Interviewer: An arginine stands on a target strand, between an acidic helix and a hydrophobic patch. The protein is an HTH LytTR-type domain-containing protein from Phocaeicola, possibly just one domain of it.

Target: MRITLSDQKFLPLFDTIIETHLMNTFNVMPNYLTVSNNTILVRVLDTGIVYISSDGSYTTMKLINGEEYTFSFNLSAFEKIIEQQLKDHASIFIRVGRSLVINSNFIYVININKQELILADTKTSAKFILHVSKEALKVLKSLVEKSII

Starting nanobody: DVQLVESGGGSVQAGGSLRLSCAASGKTFSRYTFGWFRQAPGKEREGVAAGNPYFGRTYYADSVKGRFTVSLDNAENTVYLQMNSLKPEDTALYYCAARRLSIGSPLEPEDYAYWGQGTQVTVSS

Here is the predicted structure of the unmutated complex.
């Protein structure tokens, strides 16, 4: 059998591409996270989330545009939402200790001696400076060096 | 999702050894932190040991330090718990669990998303 496949798969592929584009434009973009309660709904791209932090009772999601949204559930519950909705894309989010989840795509500077983690978007010059233990920073640096994250 | 299947439980005399295995299937092994947990009748589930495939950094409950060793085989997607110098108080249902990669002390059961069915370890005096 000749494997041209161009005529049969080509036309449906074009239709699928057009339909996918329209859906992404008007309905749902891939990799959205939706977090809501009785009064508010926040829908954001995974690439728009910089970090999530918790004080034990409340969890705050920090966005690349500098906005914050706080919810009354803990960090572990937030992580379950991430896992459930983002599936394989959830792997960009790394738990650091008890109180922090970071988006590893934004890792910019790891300064062990200063106990600083700087998350940044090079396109927008947004910068976020986090205080992190030396022990956690050593591990994080190693993960980046080994291209695990 | 990742699926976890424990094996290697059984009965052993005090002072003996057992090796538990946890076969992980699904997405890549490198995306997860793995932990061993146990639950004795009438008690809460407690963390025993945990590790990550790439770090060699391991964590142990104080009650098992020096006796238990967690190890990981990336080629076989398998987590092991070597249990030496077993005591009757180690008798419990042992679970393998997984969560997305975590940096820090990973012995809290509430932080784990995926769980195996458990394998029984019984240590007689």
């Amino acid at each position: 059998m000749r494997i041209t496949l161009s005529d049969q798969k080509f036309l449906p592929l074009f239709d699928t591409i057009i339909e996918t584009h329209l859906m992404n434009t008007f309905n749902v973009m891939p990799n959205y996270l939706t977090v809501s309660n009785n009064t508010i709904l926040v829908r954001v791209l995974d690439t728009g989330i910089v970090y999530i932090s918790s004080d034990g009772s409340y969890t705050t999601m920090k966005l690349i545009n500098g906005e914050e949204y706080t919810f009354s559930f803990n960090l572990s519950a937030f992580e379950k939402i991430i896992e459930q909705q983002l599936k394989d894309h959830a792997s960009i989010f790394i738990r650091v200790g008890r109180s922090l989840v970071i988006n590893s795509n934004f890792i910019y500077v790891i300064n062990i001696n200063k106990q600083e983690l700087i998350l940044a978007d090079t396109k927008t010059s947004a910068k976020f400076i986090l205080h992190v233990s030396k022990e956690a920073l050593k591990v994080l640096k190693s993960l980046v060096e080994k291209s695990i994250i | 999702d990742v699926q976890l299947v424990e094996s290697g439980g059984g009965s052993v005399q005090a002072g003996g050894s057992l090796r538990l295995s946890c076969a992980a299937s699904g997405k890549t092994f490198s995306r997860y932190t793995f932990g061993w947990f146990r639950q004795a009748p009438g008690k809460e589930r407690e963390g025993v040991a945990a590790g990550n495939p790439y770090f060699g950094r391991t964590y142990y409950a104080d009650s098992v330090k020096g006796r238990f060793t967690v190890s990981l085989d990336n080629a076989e997607n398998t987590v092991y718990l070597q249990m030496n110098s077993l005591k009757p108080e180690d008798t419990a249902l042992y679970y393998c669990a997984a969560r997305r990669l975590s940096i820090g002390s990973p012995l809290e059961p509430e932080d784990y998303a995926y769980w195996g069915q458990g394998t029984q370890v019984t240590v007689s005096s």

Designer: That is the target's Arg95, and the binder's CDR3 pairs with its backbone. Numbering is sequential along each chain, not by an antibody scheme. Every structure and outcome here is computed, not measured. Each candidate edits the parent sequence, the best binder so far.

Interviewer: Binder Arg99 forms a salt bridge with target Glu79 but lies against the like-charged Arg95. Does R99N gain or lose affinity?

Designer: It is predicted to lose affinity, and the model cannot place it confidently. Perhaps, in this parent, the salt bridge outweighs the repulsion.

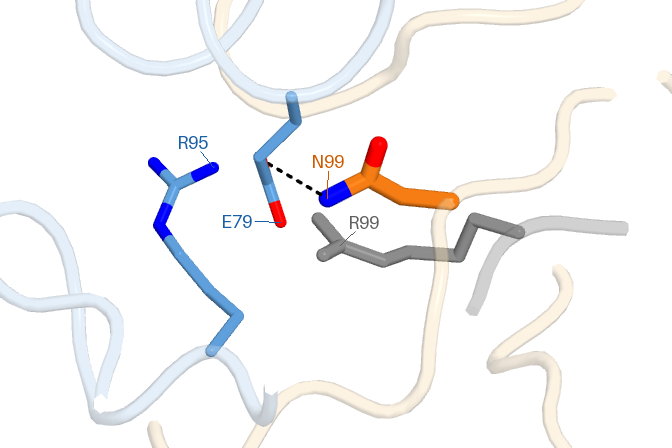
R99N near target Glu79 and Arg95, with the old side chain gray, the new one orange and target residues blue. Dashes in these pictures mark polar contacts in a single prediction; a bond that most other predictions lack is treated as absent in the text.

Interviewer: Binder Arg100 bridges to target Glu79 and Glu83, touches Ala90 and hydrogen-bonds to Phe93's backbone. Is R100M an improvement or a regression?

Designer: A large predicted improvement, and it becomes the parent sequence. Met100 nestles among target Glu79, Ile82, Phe93, Ile94, Arg95 and Val101, its backbone bonding to Glu79. Filling this largely hydrophobic pocket apparently outweighs the lost salt bridges, including binder Asp111's to Arg95.

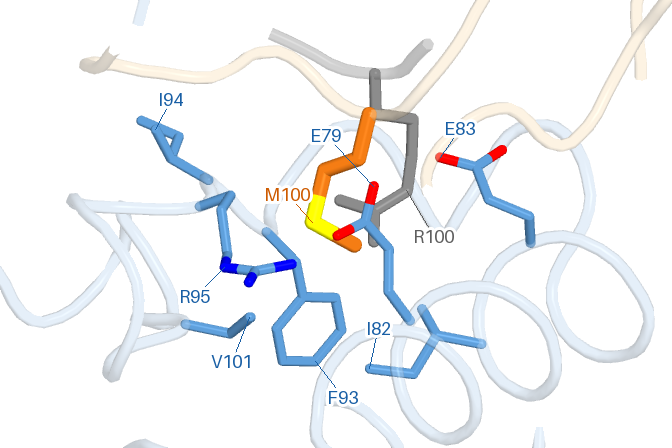
R100M among target Glu79, Ile82, Glu83, Phe93 and Val101.

Interviewer: Consider Y54F, I103N and D111S. Tyr54 touches target Ile148, and Asp111 hydrogen-bonds to Ser76. Ile103 covers the patch of Ile94, Val96, Ala136, Val139, Leu140 and Leu143, with backbone bonds to Arg95 and Gly97. Is binding raised, lowered or preserved?

Designer: Predicted binding is sharply lowered, with no reliable placement. I suspect polar asparagine in that oily patch, though the edits can't be separated.

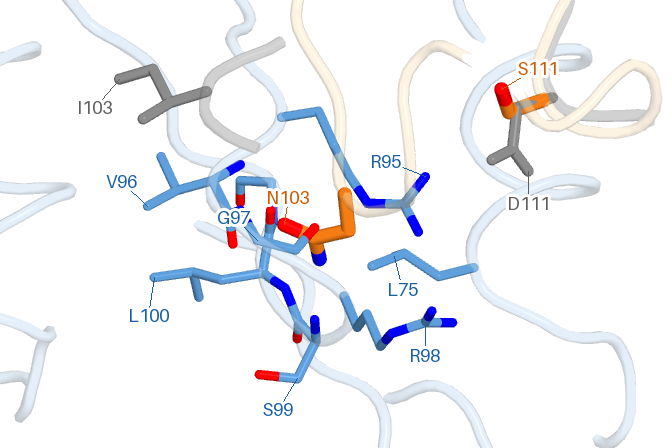
I103N and D111S, overlaid on the parent's pose, near target Arg95, Val96, Gly97 and Arg98.

Interviewer: Are R31L, R99L, I103V and E110R harmful or helpful? Arg31 hydrogen-bonds to the backbones of target Ser91 and Ile148, and Glu110's backbone bonds to Ser76 and Lys80. Arg99 pairs with Glu79, and Ile103 covers the patch.

Designer: Very harmful in the prediction, which finds no dependable arrangement. Lost polar bonds and a smaller side chain in the patch could both contribute.

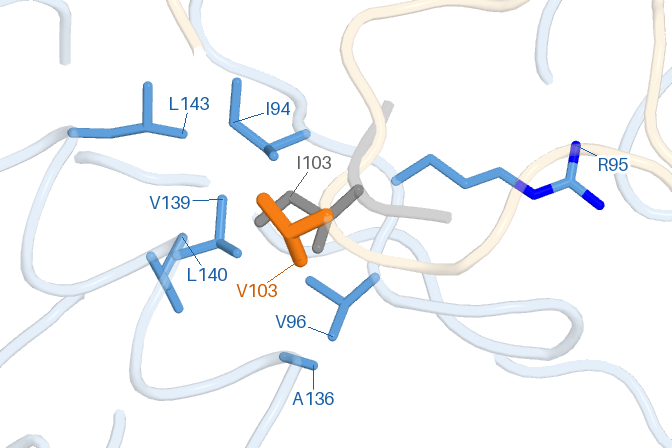
I103V among target Ile94, Val96, Ala136, Val139, Leu140 and Leu143.

Interviewer: E110D alone, where the binder's backbone meets target Ser76 and Lys80: good idea or bad?

Designer: Neither, really. Predicted binding holds steady, and the parent stays. Asp110 keeps both backbone bonds, which probably explains why shortening the side chain matters little.

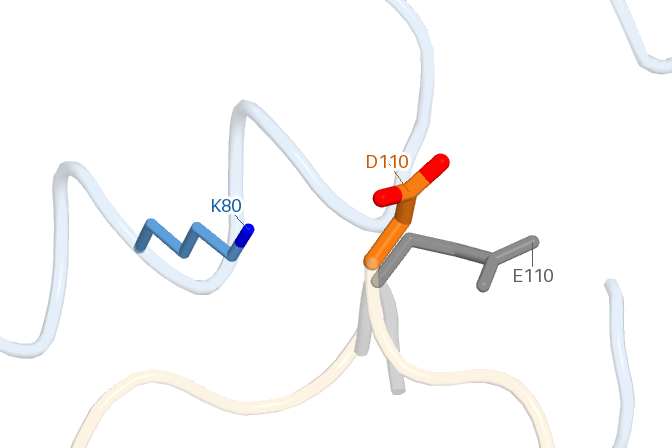
E110D beside target Lys80.

Interviewer: Binder Leu101 pairs backbone to backbone with target Arg95. Is L101I worse than the parent?

Designer: Yes, predicted binding is worse. Ile101 keeps the pairing and even adds contact with target Ile94, so the contacts don't explain the loss.

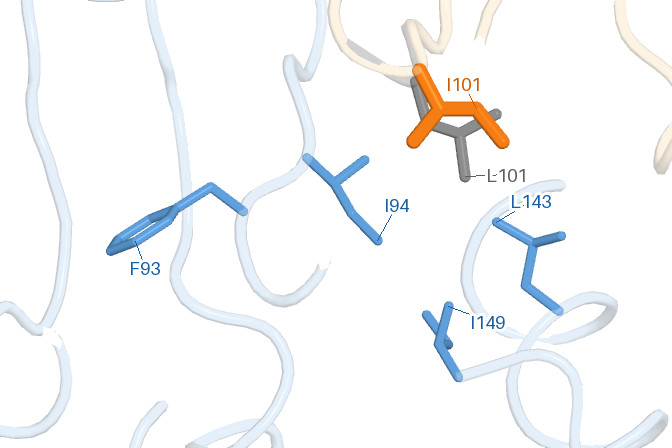
L101I near target Phe93, Ile94, Leu143 and Ile149.

Interviewer: R31Q, L101W and E110Q alter the residues bonding to target Ser91 and Ile148, to Arg95, and to Ser76 and Lys80, respectively. Gain or loss?

Designer: A large expected loss, and the binder's position becomes uncertain. Tryptophan may be too bulky beside the strand, but nothing isolates it.

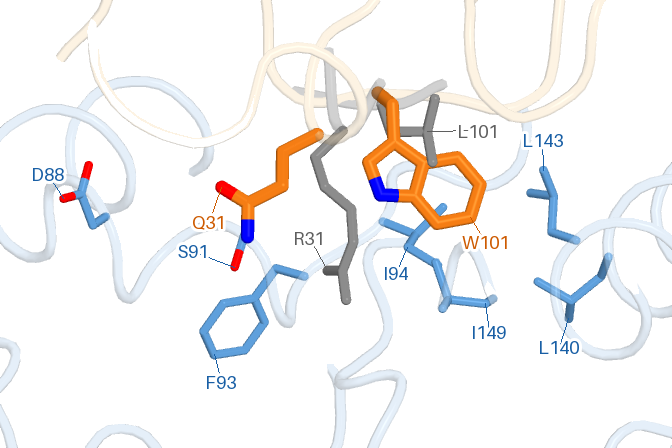
R31Q and L101W, overlaid on the parent's pose, near target Ser91, Ile94, Leu143 and Ile149.

Interviewer: Take M100N, I103Y and A113D. Met100 fills the target's pocket, Ile103 covers its patch, and Ala113 grazes its Lys80 and Glu83. Improvement or regression?

Designer: A severe predicted regression, without a trustworthy complex. Asparagine is polar for that pocket, tyrosine may crowd the patch, and aspartate may repel Glu83. Any could be responsible.

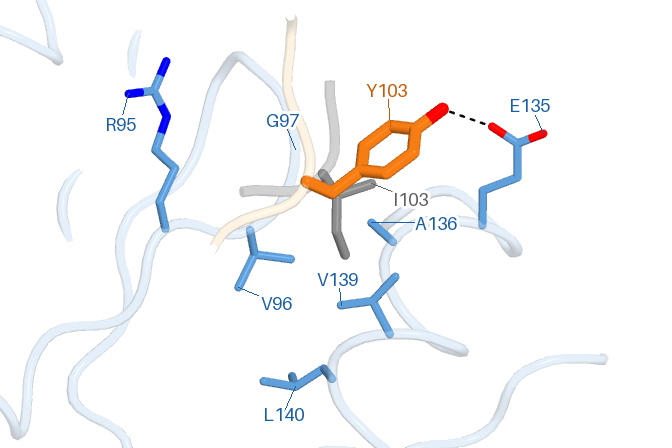
I103Y near target Val96, Glu135, Ala136, Val139 and Leu140.

Interviewer: What do R57N, L101E and A113G do to binding? Arg57 has a salt bridge to target Glu135, Leu101 pairs with Arg95, and Ala113 skims Lys80 and Glu83.

Designer: They lower it greatly in the model, leaving the docking unresolved. Losing the bridge while putting a charge near the target's hydrophobic residues is a plausible cause.

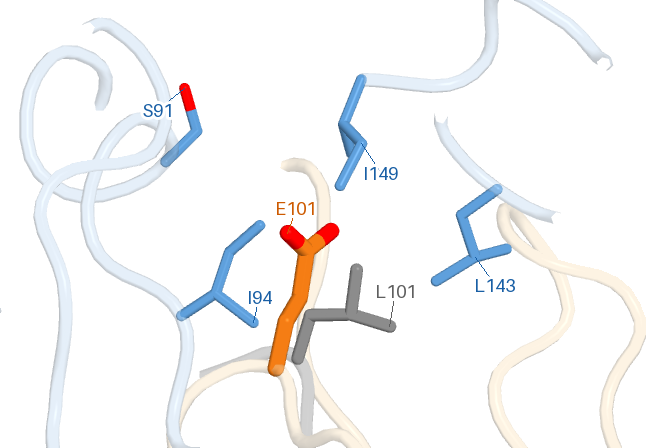
L101E near target Ser91, Ile94, Leu143 and Ile149.

Interviewer: Binder Tyr114 leans on target Glu83 and hydrogen-bonds to it. Is Y114H harmful or helpful?

Designer: Roughly neutral in the prediction, so the parent stays. His114 keeps the hydrogen bond but not the packing, while binder Thr28 reaches target Ser91 and Met100's backbone bonds to Glu83. Another polar ring seems adequate.

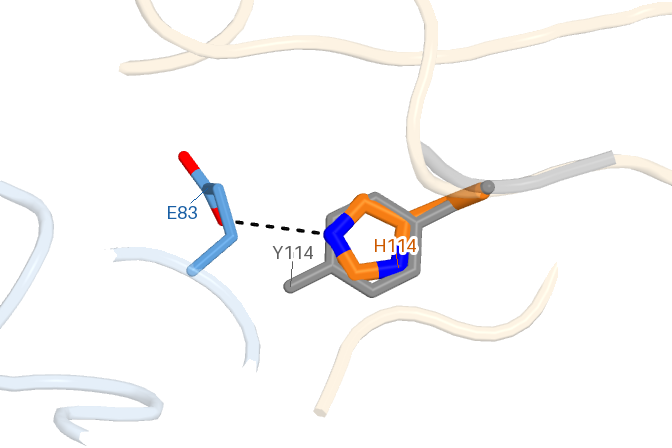
Y114H beside target Glu83.

Interviewer: R31I, F55M, E110R and D111R: good idea or bad? Arg31 holds target Ser91 and Ile148, Phe55 touches Leu143, and both acidic residues bond to Ser76.

Designer: Bad idea; predicted binding plunges, and no convincing fit emerges. Two new arginines near target Lys80 and Arg95 may be repelled, though the other edits could also matter.

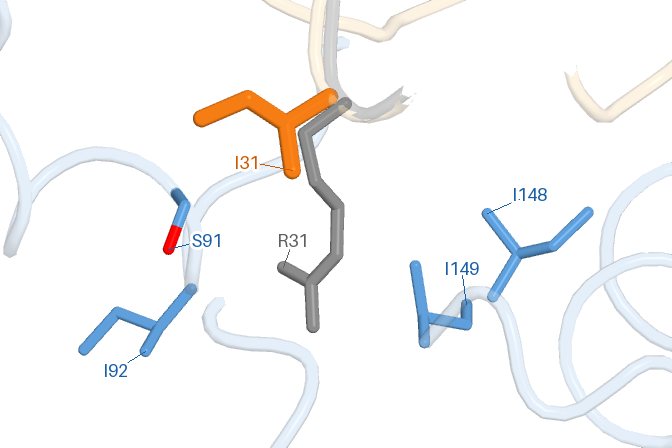
R31I, overlaid on the parent's pose, near target Ser91, Ile92, Ile148 and Ile149.

Interviewer: Is a candidate with Y32S, S102T and E110D worse? Tyr32 brushes target Glu83, Ser102 rests against Arg95, and Glu110 makes its backbone bonds to Ser76 and Lys80.

Designer: No, it's predicted to be better, and all three edits enter the parent sequence. Ser32 has no lasting target contact, Thr102 and Asp110 keep their predecessors' partners, and Met100's backbone gains a bond to Glu83. E110D alone was neutral, so I infer that the other edits, or the combination, matter.

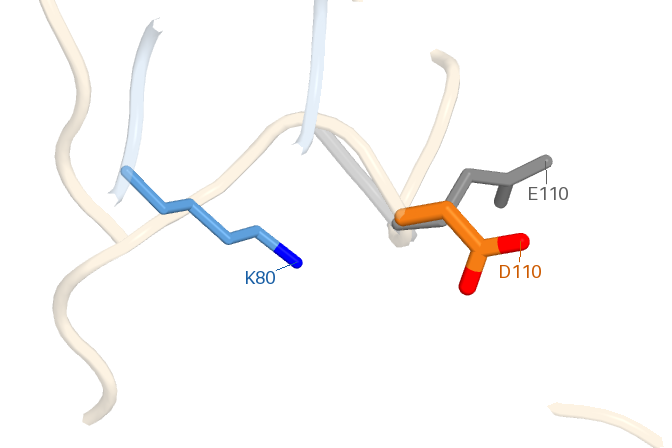
E110D next to target Lys80.

Interviewer: Do Y54L, F55L, R99Q and T102Y gain or lose affinity? Tyr54 touches target Ile148, Phe55 touches Val139 and Leu143, Arg99 bridges to Glu79 beside Arg95, and Thr102 meets Arg95.

Designer: They are predicted to gain, and all four carry forward. The leucines keep Ile148 and Leu143, Tyr102 spans Arg95 and Gly97, and Gln99 only skims Glu79 and Arg95. Binder Lys27 now bridges to Glu79 and Glu108 meets target Arg98, although Met100 loses Ile82 and Glu83. Lys27 may cover for the missing arginine, which could explain the contrast with R99N, but no edit earns credit alone.

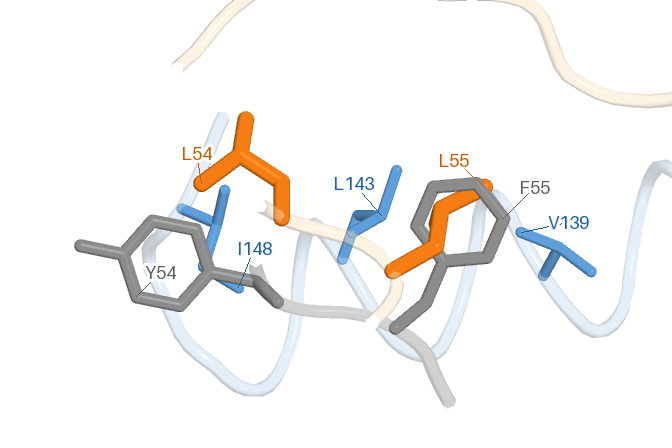
F55L and Y54L near target Val139, Leu143 and Ile148.

Interviewer: Binder Tyr114 now lies against target Lys80 and Glu83. Is Y114I an improvement or a regression?

Designer: A large predicted regression. Ile114 makes no stable target contact, and Lys27 loses its bridge to Glu79. Since histidine was tolerated earlier, this charged surface may suit a polar ring better than a branched hydrocarbon.

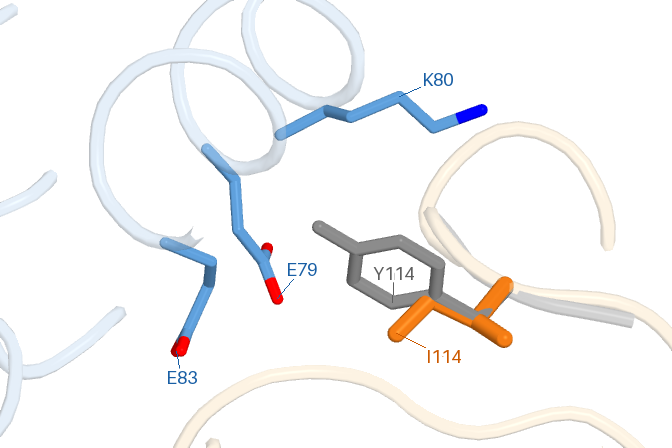
Y114I near target Glu79, Lys80 and Glu83.

Interviewer: Consider K27D, L54F, D110Q and Y114P. Lys27 bridges to target Glu79 and Glu83, Leu54 touches Ile148, Asp110's backbone bonds to Ser76, and Tyr114 meets Lys80 and Glu83. Is binding raised, lowered or preserved?

Designer: Greatly lowered in the model, with no credible binding position. Aspartate facing two glutamates and the loss of the ring at 114 are both suspects.

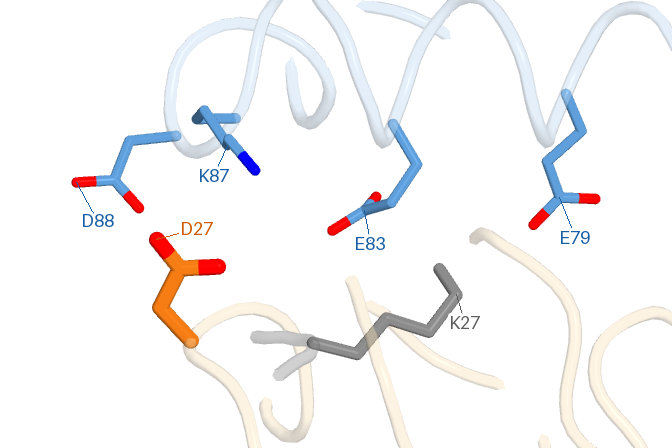
K27D, overlaid on the parent's pose, near target Glu79, Glu83, Lys87 and Asp88.

Interviewer: Which design comes out best?

Designer: The one carrying Y32S, Y54L, F55L, R99Q, R100M, S102Y and E110D. Its interface is confidently modelled, and its predicted binding is far better than the start's.

Its sequence: DVQLVESGGGSVQAGGSLRLSCAASGKTFSRSTFGWFRQAPGKEREGVAAGNPLLGRTYYADSVKGRFTVSLDNAENTVYLQMNSLKPEDTALYYCAAQMLYIGSPLEPDDYAYWGQGTQVTVSS

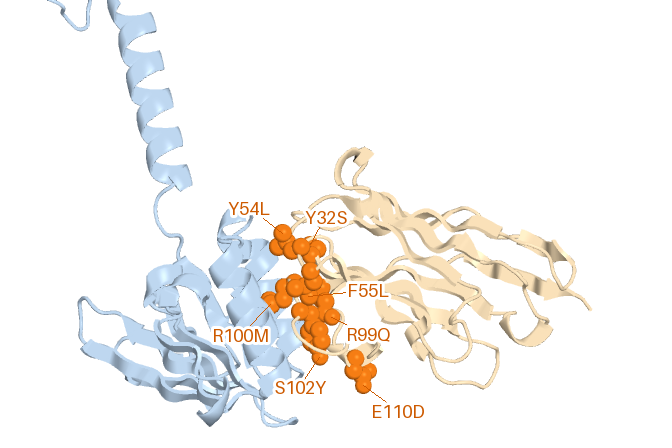
The whole final complex, with the target pale blue, the binder pale orange and side chains that differ from the start as orange spheres.

Interviewer: So what does this target want from a binder?

Designer: The predictions favor a CDR3 that pairs with the backbone of target Arg95 and Gly97 and fills the hydrophobic surfaces alongside. The clearest case is methionine at binder position 100, in the pocket by target Phe93 and Val101. Leucine is preferred to isoleucine at 101. Isoleucine at 103 covers the patch, though its replacements were never tried alone.

Around that core, the favored binder sets Lys27 against target Glu79 and Glu83, Asp111 against Arg95 and Arg98, and Arg31 against the backbones of Ser91 and Ile148. Leucines suffice at 54 and 55, tyrosine fits at 102, and either acidic residue serves at 110. Position 114 appears to want a polar ring.

The predictions argue against isoleucine at 114 and against removing Arg99 with nothing to replace its salt bridge. More tentatively, since those edits came in groups, they disfavor polar or bulky replacements at 100, 101 and 103, and charge reversals at 27, 110 and 111.